# Fitting a nanobody to the helices of KhpA

A methionine sits at the end of a helix in the RNA-binding protein KhpA, offering a long, flexible, nonpolar side chain just before a loop rich in arginine and lysine. It belongs to the site addressed by the nanobody (VHH) variants below.

Target sequence: MTETNLETLIRTLVTPLVKHPDAVRITESETDRYHRYVLDVHPADVGRVIGRQGHVASALRTVVEGMRSKRPNSKKVRLVINDHRH

Starting binder: QVQLVESGGGLVQAGGSLRLSCAASGRTSSIILTGWYRQAPGKQRELVAAIASNGVTNYGDFVKGRFTISRGNAKNTVYLQMNSLSVEDTAVYYCAALDLRALLLGGPVEGGFHYWGQGTQVTVSS

Predicted starting complex, target first:
Amino acid sequence: MTETNLETLIRTLVTPLVKHPDAVRITESETDRYHRYVLDVHPADVGRVIGRQGHVASALRTVVEGMRSKRPNSKKVRLVINDHRH
Amino acid sequence: QVQLVESGGGLVQAGGSLRLSCAASGRTSSIILTGWYRQAPGKQRELVAAIASNGVTNYGDFVKGRFTISRGNAKNTVYLQMNSLSVEDTAVYYCAALDLRALLLGGPVEGGFHYWGQGTQVTVSS
């Protein structure tokens, strides 16, 4: 049994939340401070991924961002949910 | 509505192995992620491993391939196989679960999870 990357975990958590799983895109990048994962979903699914008062997005961020190493030299993980509704 | 009970902790020599179990009961059909967390004295709680309902796994960086998370045949039990243990692995290990139904209804979370067990102590001696 081996580790799997965070992109696969994010897709696994998001897929049951959306109507258009084939439109889920995750873009990975690294900045000076963060290892970023940008989640894009079909525009019709943005509300489902955000949830009432942002509760779904908050839970997703807490889980995903908690996967980071506690070592001093590791970058924090940031989940960015792309709100593309305009 | 979900209860989580950890077992399998104990005292073990450095270099040894332990297998932790997390048994879930109650309304478990909508659990989408089960994780193991640990907390050593004076330290913050940290993720050890997580397994999704479809079998996808993730591990904390400190695990370094030493631990394996898996799901039992009954699907209500999640295991953490811990190999090559060192003193730094001494902690209370907690099981936690994320519930899809609770997530969609806006149910409160702690540390990103809806349900937590009471914990099981793992002590690694040199």

All structures and outcomes here were computed, and none was checked by experiment. Residues are numbered sequentially along each chain, without an antibody numbering scheme. Each design was made from the best one so far, the incumbent, and compared with it. Replacements were always in the binder, whose variable loops are called CDR1, CDR2 and CDR3.

## 1. Positions 33 and 112

Predicted affinity following L to I at position 33 and G to I at position 112 turned out lower. In CDR1, L33 had rested on target L13, while G112 in CDR3 had grazed target T62 and V63. The variant could not be placed reliably on the target. Isoleucine branches close to the backbone and may have fitted poorly at either position, but the two effects could not be separated.

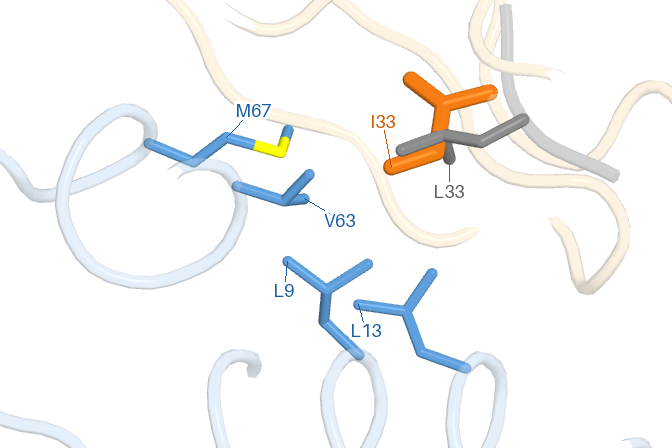
L to I at position 33, with the old side chain gray, the new one orange, and target L9, L13, V63 and M67 blue. These views use one predicted model apiece and draw its polar contacts as dashes; the text counts only contacts that most of the models share.

## 2. Position 104

With L to R at position 104, the binder's hold was predicted to tighten. The CDR3 leucine had lain against target L17, whereas arginine hydrogen-bonded to the backbone of target P16. Binder I32 also gained contact with that proline, though binder Y59 left target T2. Arginine's long reach and hydrogen-bond donors probably suited an accessible backbone carbonyl. R104 was carried forward.

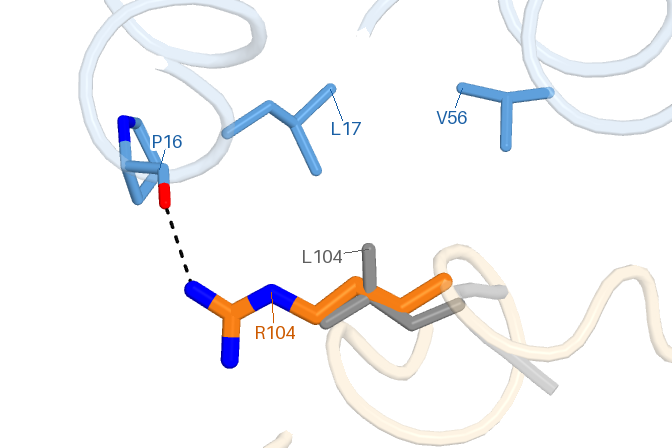
L to R at position 104, beside target P16, L17 and V56.

## 3. Position 113

As for F to L at position 113, the modelled binder held the target more loosely. The CDR3 phenylalanine had pressed against target V63, which leucine scarcely reached. Contacts of binder I32 with target P16 and binder D61 with target S69 also disappeared. The larger ring apparently filled space that leucine could not, and F113 stayed.

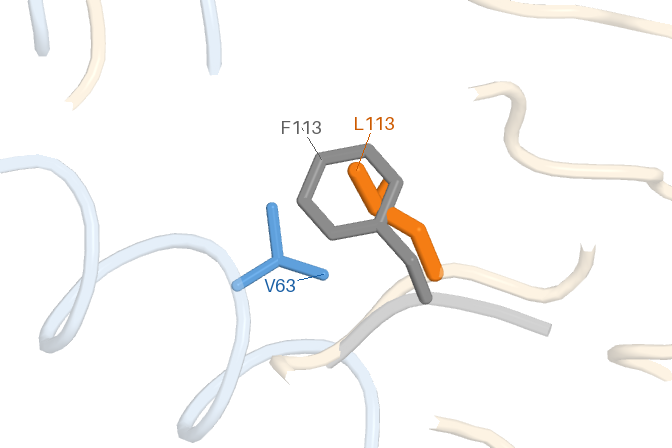
F to L at position 113, beside target V63.

## 4. Position 103

In predicted binding, the variant with L to I at position 103 was severely impaired. L103 in CDR3 had nestled against target L17 and V56, and with isoleucine no dependable arrangement emerged. Since these side chains are isomers, the result suggested that shape mattered here as well as hydrophobicity.

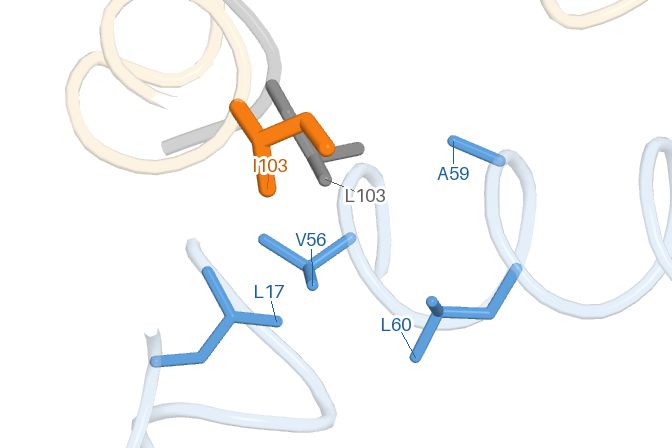
L to I at position 103, with target L17, V56, A59 and L60.

## 5. Position 106

Computed affinity after G to R at position 106 came out far lower. The backbone of this CDR3 glycine had hydrogen-bonded to target H55, but the variant's placement was uncertain. Glycine permits backbone angles that other residues resist, so arginine may have distorted the loop or simply lacked room.

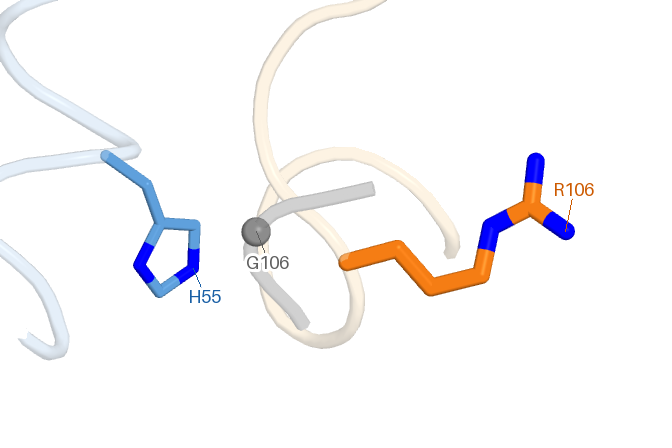
G to R at position 106, beside target H55.

## 6. Position 52

Once A to Y at position 52 was present, the binder's hold was expected to loosen sharply. The CDR2 alanine had only brushed target T12, and the tyrosine variant yielded no trustworthy complex. A light contact need not mean spare space, and the ring may have crowded the target helix.

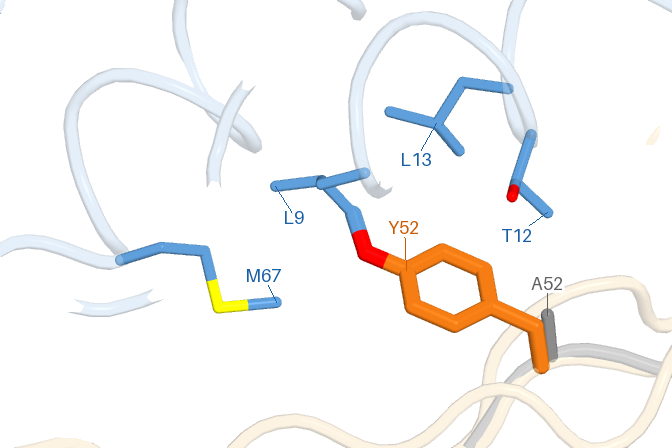
A to Y at position 52, with target L9, T12, L13 and M67.

## 7. Positions 56 and 104

Given V to I at position 56 and R to E at position 104, the nanobody was predicted to bind more loosely. In CDR2, isoleucine preserved valine's contact with target T8. Glutamate lost the hydrogen bond to target P16 and merely skimmed that residue and its neighbour L17, while binder I32 also left the proline. A carboxylate cannot donate a hydrogen bond to a carbonyl, making E104 a plausible cause, although neither replacement was isolated.

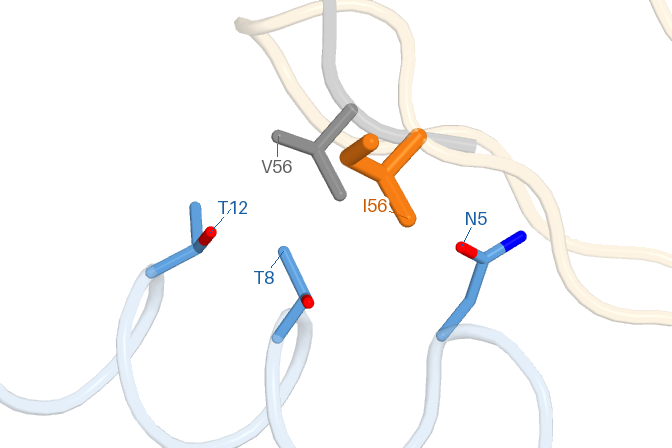
V to I at position 56, with target N5, T8 and T12.

## 8. Positions 56 and 103

Modelled binding was greatly impaired by V to I at position 56 together with L to P at position 103. The original residues had met target T8 and target L17 and V56, respectively, but the variant had no well-defined placement. Proline shortens the side chain's reach and constrains the backbone, which fitted the sensitivity of position 103 in design 4. A contribution from binder I56 remained possible.

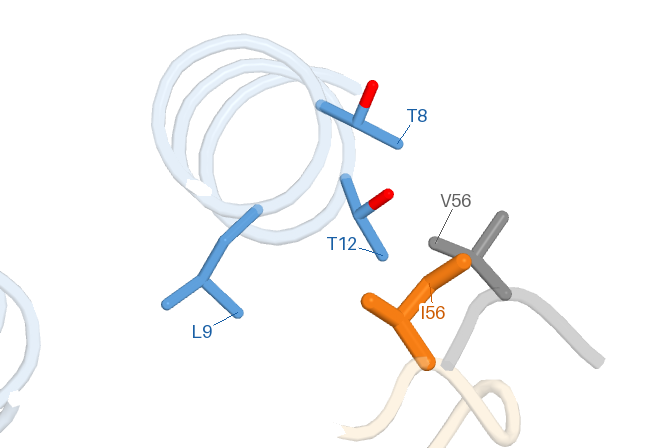
V to I at position 56, with target T8, L9 and T12.

## 9. Position 59

Predicted affinity following Y to W at position 59 was essentially unchanged. The CDR2 tyrosine had no persistent target contact in the incumbent. Tryptophan hydrogen-bonded to the backbone of target N5 and lay against target T8, L9 and M67, while binder I32 lost target P16. The gains may have been offset by the cost of accommodating the larger ring, and Y59 was retained.

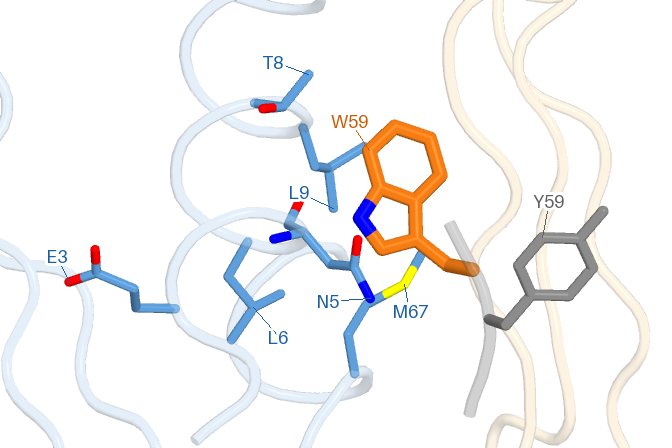
Y to W at position 59, with target residues including N5, T8, L9 and M67.

## 10. Position 58

Provided N to A at position 58 was present, the computed hold tightened. The CDR2 asparagine had hydrogen-bonded to the backbone of target N5. Alanine instead settled against target M67, and binder Y59 regained target T2. A polar group must shed water to enter an interface, so a methyl beside methionine may have been worth more than the hydrogen bond. A58 joined R104 in the incumbent.

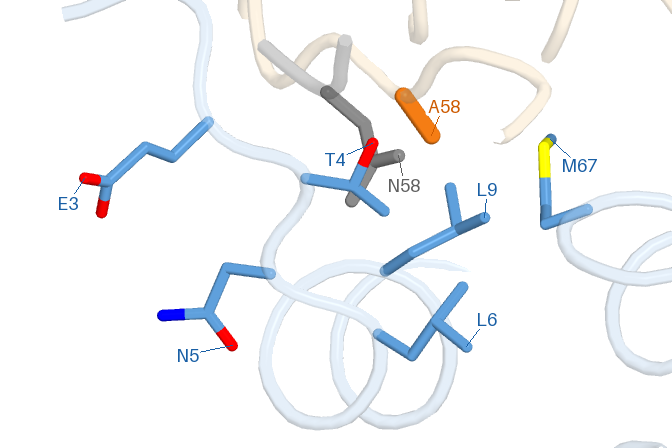
N to A at position 58, with target residues including T4, N5, L9 and M67.

## 11. Position 56

With V to Q at position 56, the nanobody was predicted to bind far more loosely. Binder V56 had touched both target T8 and L9, whereas glutamine kept only T8. Its flexible, polar side chain was probably a poor substitute for compact valine beside a leucine.

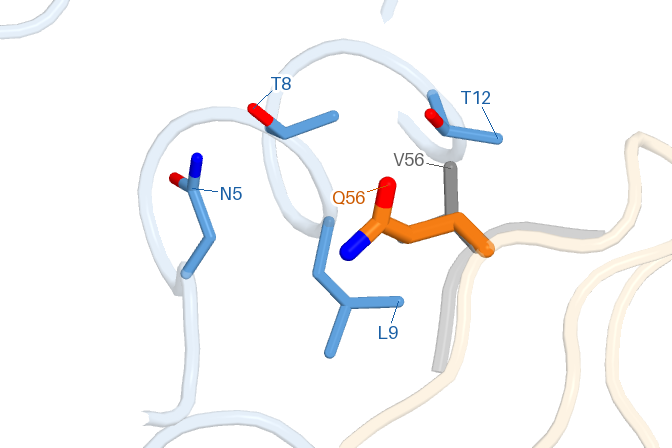
V to Q at position 56, with target N5, T8, L9 and T12.

## 12. Positions 33 and 98

In computed binding, the variant with L to I at position 33 and L to F at position 98 was badly impaired. Binder I33 kept leucine's contacts with target L13 and V63 and added M67. In CDR3, F98 pressed on target L13 and A59, which leucine had only grazed. However, the whole binder shifted, separating its V56, Y59 and V109 from target T8, T2 and A59, respectively. Local gains apparently came at the expense of the overall fit, though neither replacement could be blamed alone.

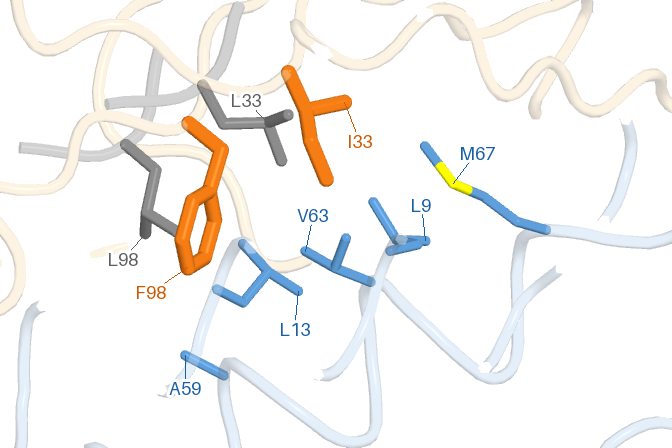
L to I at position 33 and L to F at position 98, with target L9, L13, A59, V63 and M67.

## 13. Position 112

Modelled affinity after G to E at position 112 turned out much lower. Glycine had lain lightly over target A59, T62 and V63. Glutamate leaned on that threonine, and binder Y59 lost target T2. Together with design 1, this suggested little room for a side chain, and a charge near this largely nonpolar surface may have added to the cost.

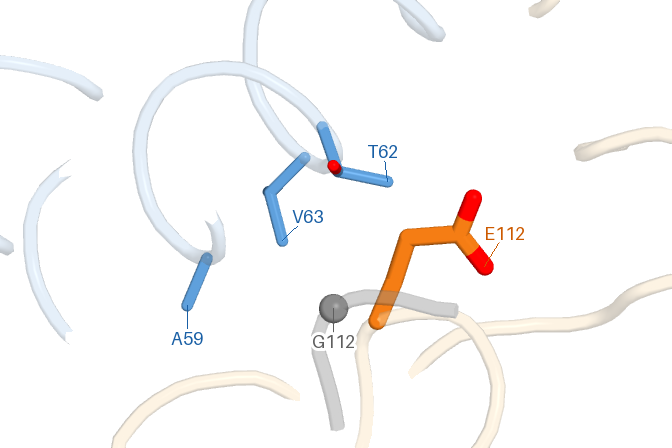
G to E at position 112, with target A59, T62 and V63.

## 14. Position 56

With V to L at position 56 in place, the binder's hold was expected to loosen. Leucine met target T8 and L9 as valine had, but binder L33, Y59 and L100 lost target L13, T2 and L17, respectively. The extra bulk may have nudged the other loops out of position, so valine stayed.

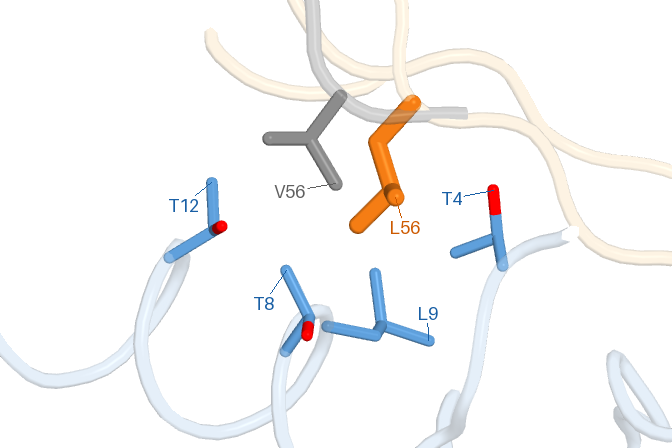
V to L at position 56, with target T4, T8, L9 and T12.

## 15. Positions 32 and 109

As for I to L at position 32 with V to T at position 109, the nanobody was predicted to bind more tightly. In CDR1, L32 kept isoleucine's contact with target L13 and also reached P16. In CDR3, T109 only brushed target A59, where valine had rested firmly.

Elsewhere, binder E46 formed a salt bridge with target R71, binder A58 reached target L9, and binder D61 hydrogen-bonded to the backbone of target S69. The binder seemed better seated overall, but the credit could not be divided. Both replacements entered the incumbent.

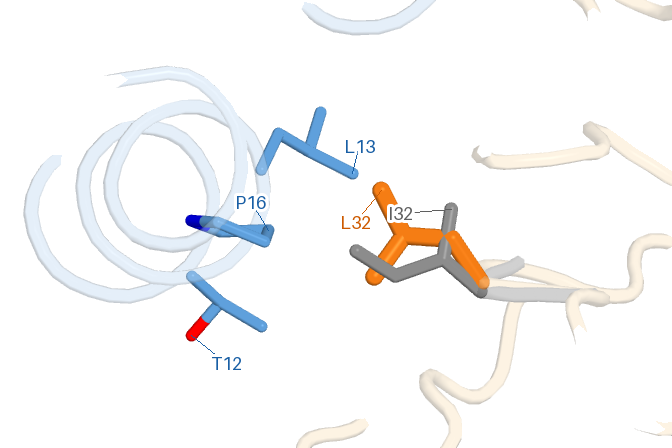
I to L at position 32, with target T12, L13 and P16.

## 16. Position 59

Predicted binding was impaired by Y to N at position 59. In this incumbent, the tyrosine's backbone had hydrogen-bonded to target T4, whereas asparagine made only glancing contact with target M67. Target R71 switched its salt bridge from binder E46 to D61 and no longer lay near the like charge of binder R38, while binder L47 lost target V63. Since tryptophan had been tolerated earlier, an aromatic ring may have helped support this region.

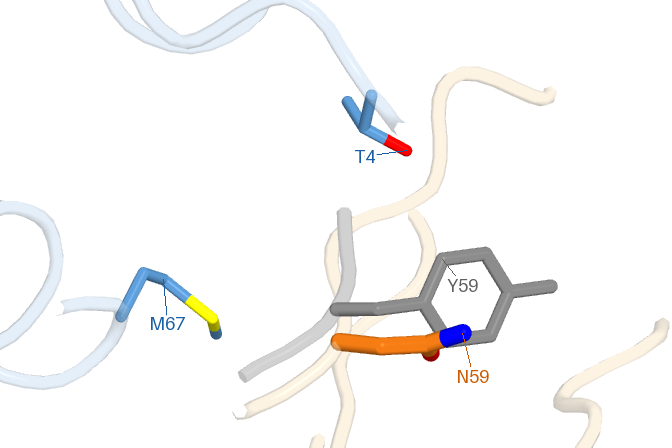
Y to N at position 59, with target T4 and M67.

## 17. Positions 105 and 111

Computed affinity following L to D at position 105 and G to H at position 111 was lower. Both sat in CDR3, at the fringe of the interface. Leucine had grazed target R52 and aspartate found no lasting partner, while histidine, like glycine, skimmed target T62. Farther away, binder L47 and A58 lost target V63 and L9, respectively. The local contacts did not explain the decline or single out either replacement.

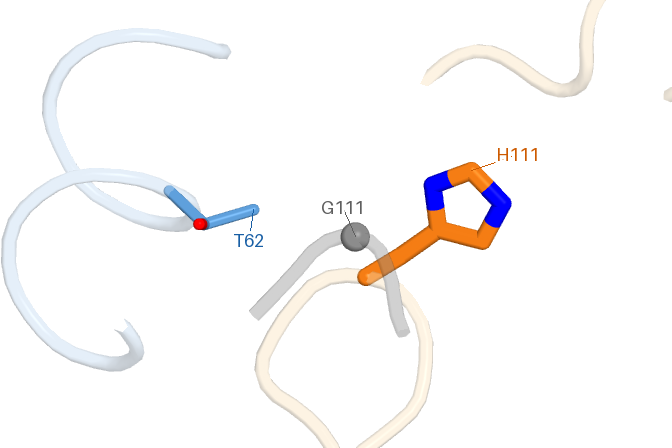
G to H at position 111, beside target T62.

## 18. Position 50

Once A to M at position 50 was present, the modelled hold loosened. The CDR2 alanine had hardly reached target M67, while methionine lay against both target V63 and M67. Yet binder L47 lost target V63, and target R71 lost its salt bridge to binder E46 along with its proximity to binder R38. The longer side chain may have displaced useful framework contacts, and it was not kept.

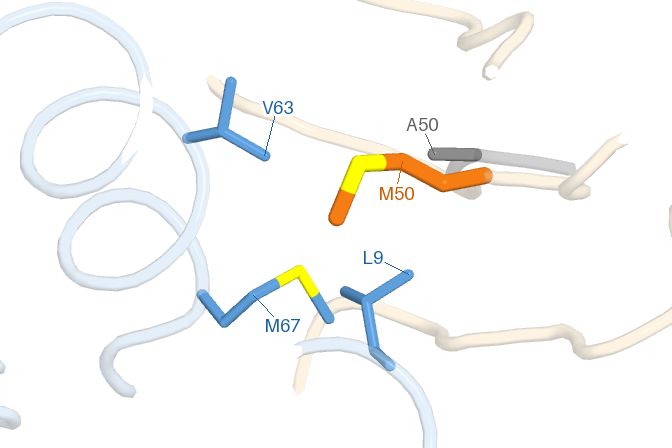
A to M at position 50, with target L9, V63 and M67.

## The resulting binder

The best overall was design 15, with predicted binding far better than that of the start. It carried I to L at position 32, N to A at position 58, L to R at position 104 and V to T at position 109.

Final binder: QVQLVESGGGLVQAGGSLRLSCAASGRTSSILLTGWYRQAPGKQRELVAAIASNGVTAYGDFVKGRFTISRGNAKNTVYLQMNSLSVEDTAVYYCAALDLRALRLGGPTEGGFHYWGQGTQVTVSS

Its interface was modelled with confidence and extended from the CDRs into the framework. There, binder L47 covered target V63, G66 and M67, binder D61 hydrogen-bonded with target M67, S69 and S74, and binder E46 and F62 met target R71, although the like charge of binder R38 remained nearby.

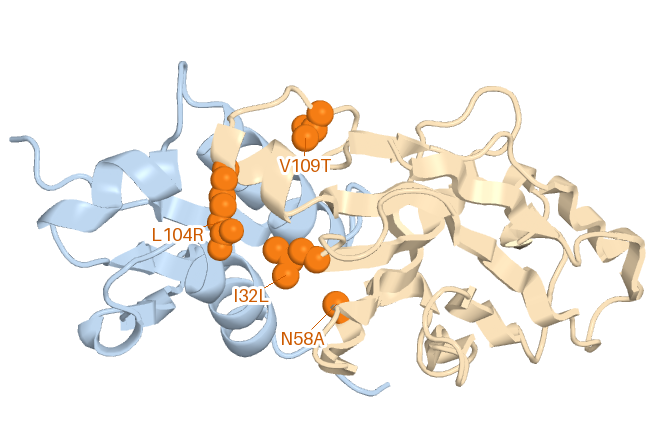
The final complex, with the target pale blue, the binder pale orange and side chains that differ from the start as orange spheres.

## What KhpA wanted from a binder

The predictions favored closely fitted nonpolar side chains on the target's helices: binder L32 and L33 around target L13, binder L103 against target L17 and V56, and binder F113 on target V63. In CDR2, they preferred compact valine at 56, alanine at 58 beside target M67, and an aromatic residue at 59. Polar contacts bordered this patch, with binder R104 donating a hydrogen bond to the backbone of target P16 and the acidic framework residues E46 and D61 facing the target's basic loop.

They disfavored enlarging the binder's alanines at 50 and 52 or its glycines at 106 and 112, lengthening the side chain at 56, reshaping the leucine at 103, and removing the rings at 59 and 113. Added bulk that made new local contacts at the expense of the wider fit did not improve predicted binding.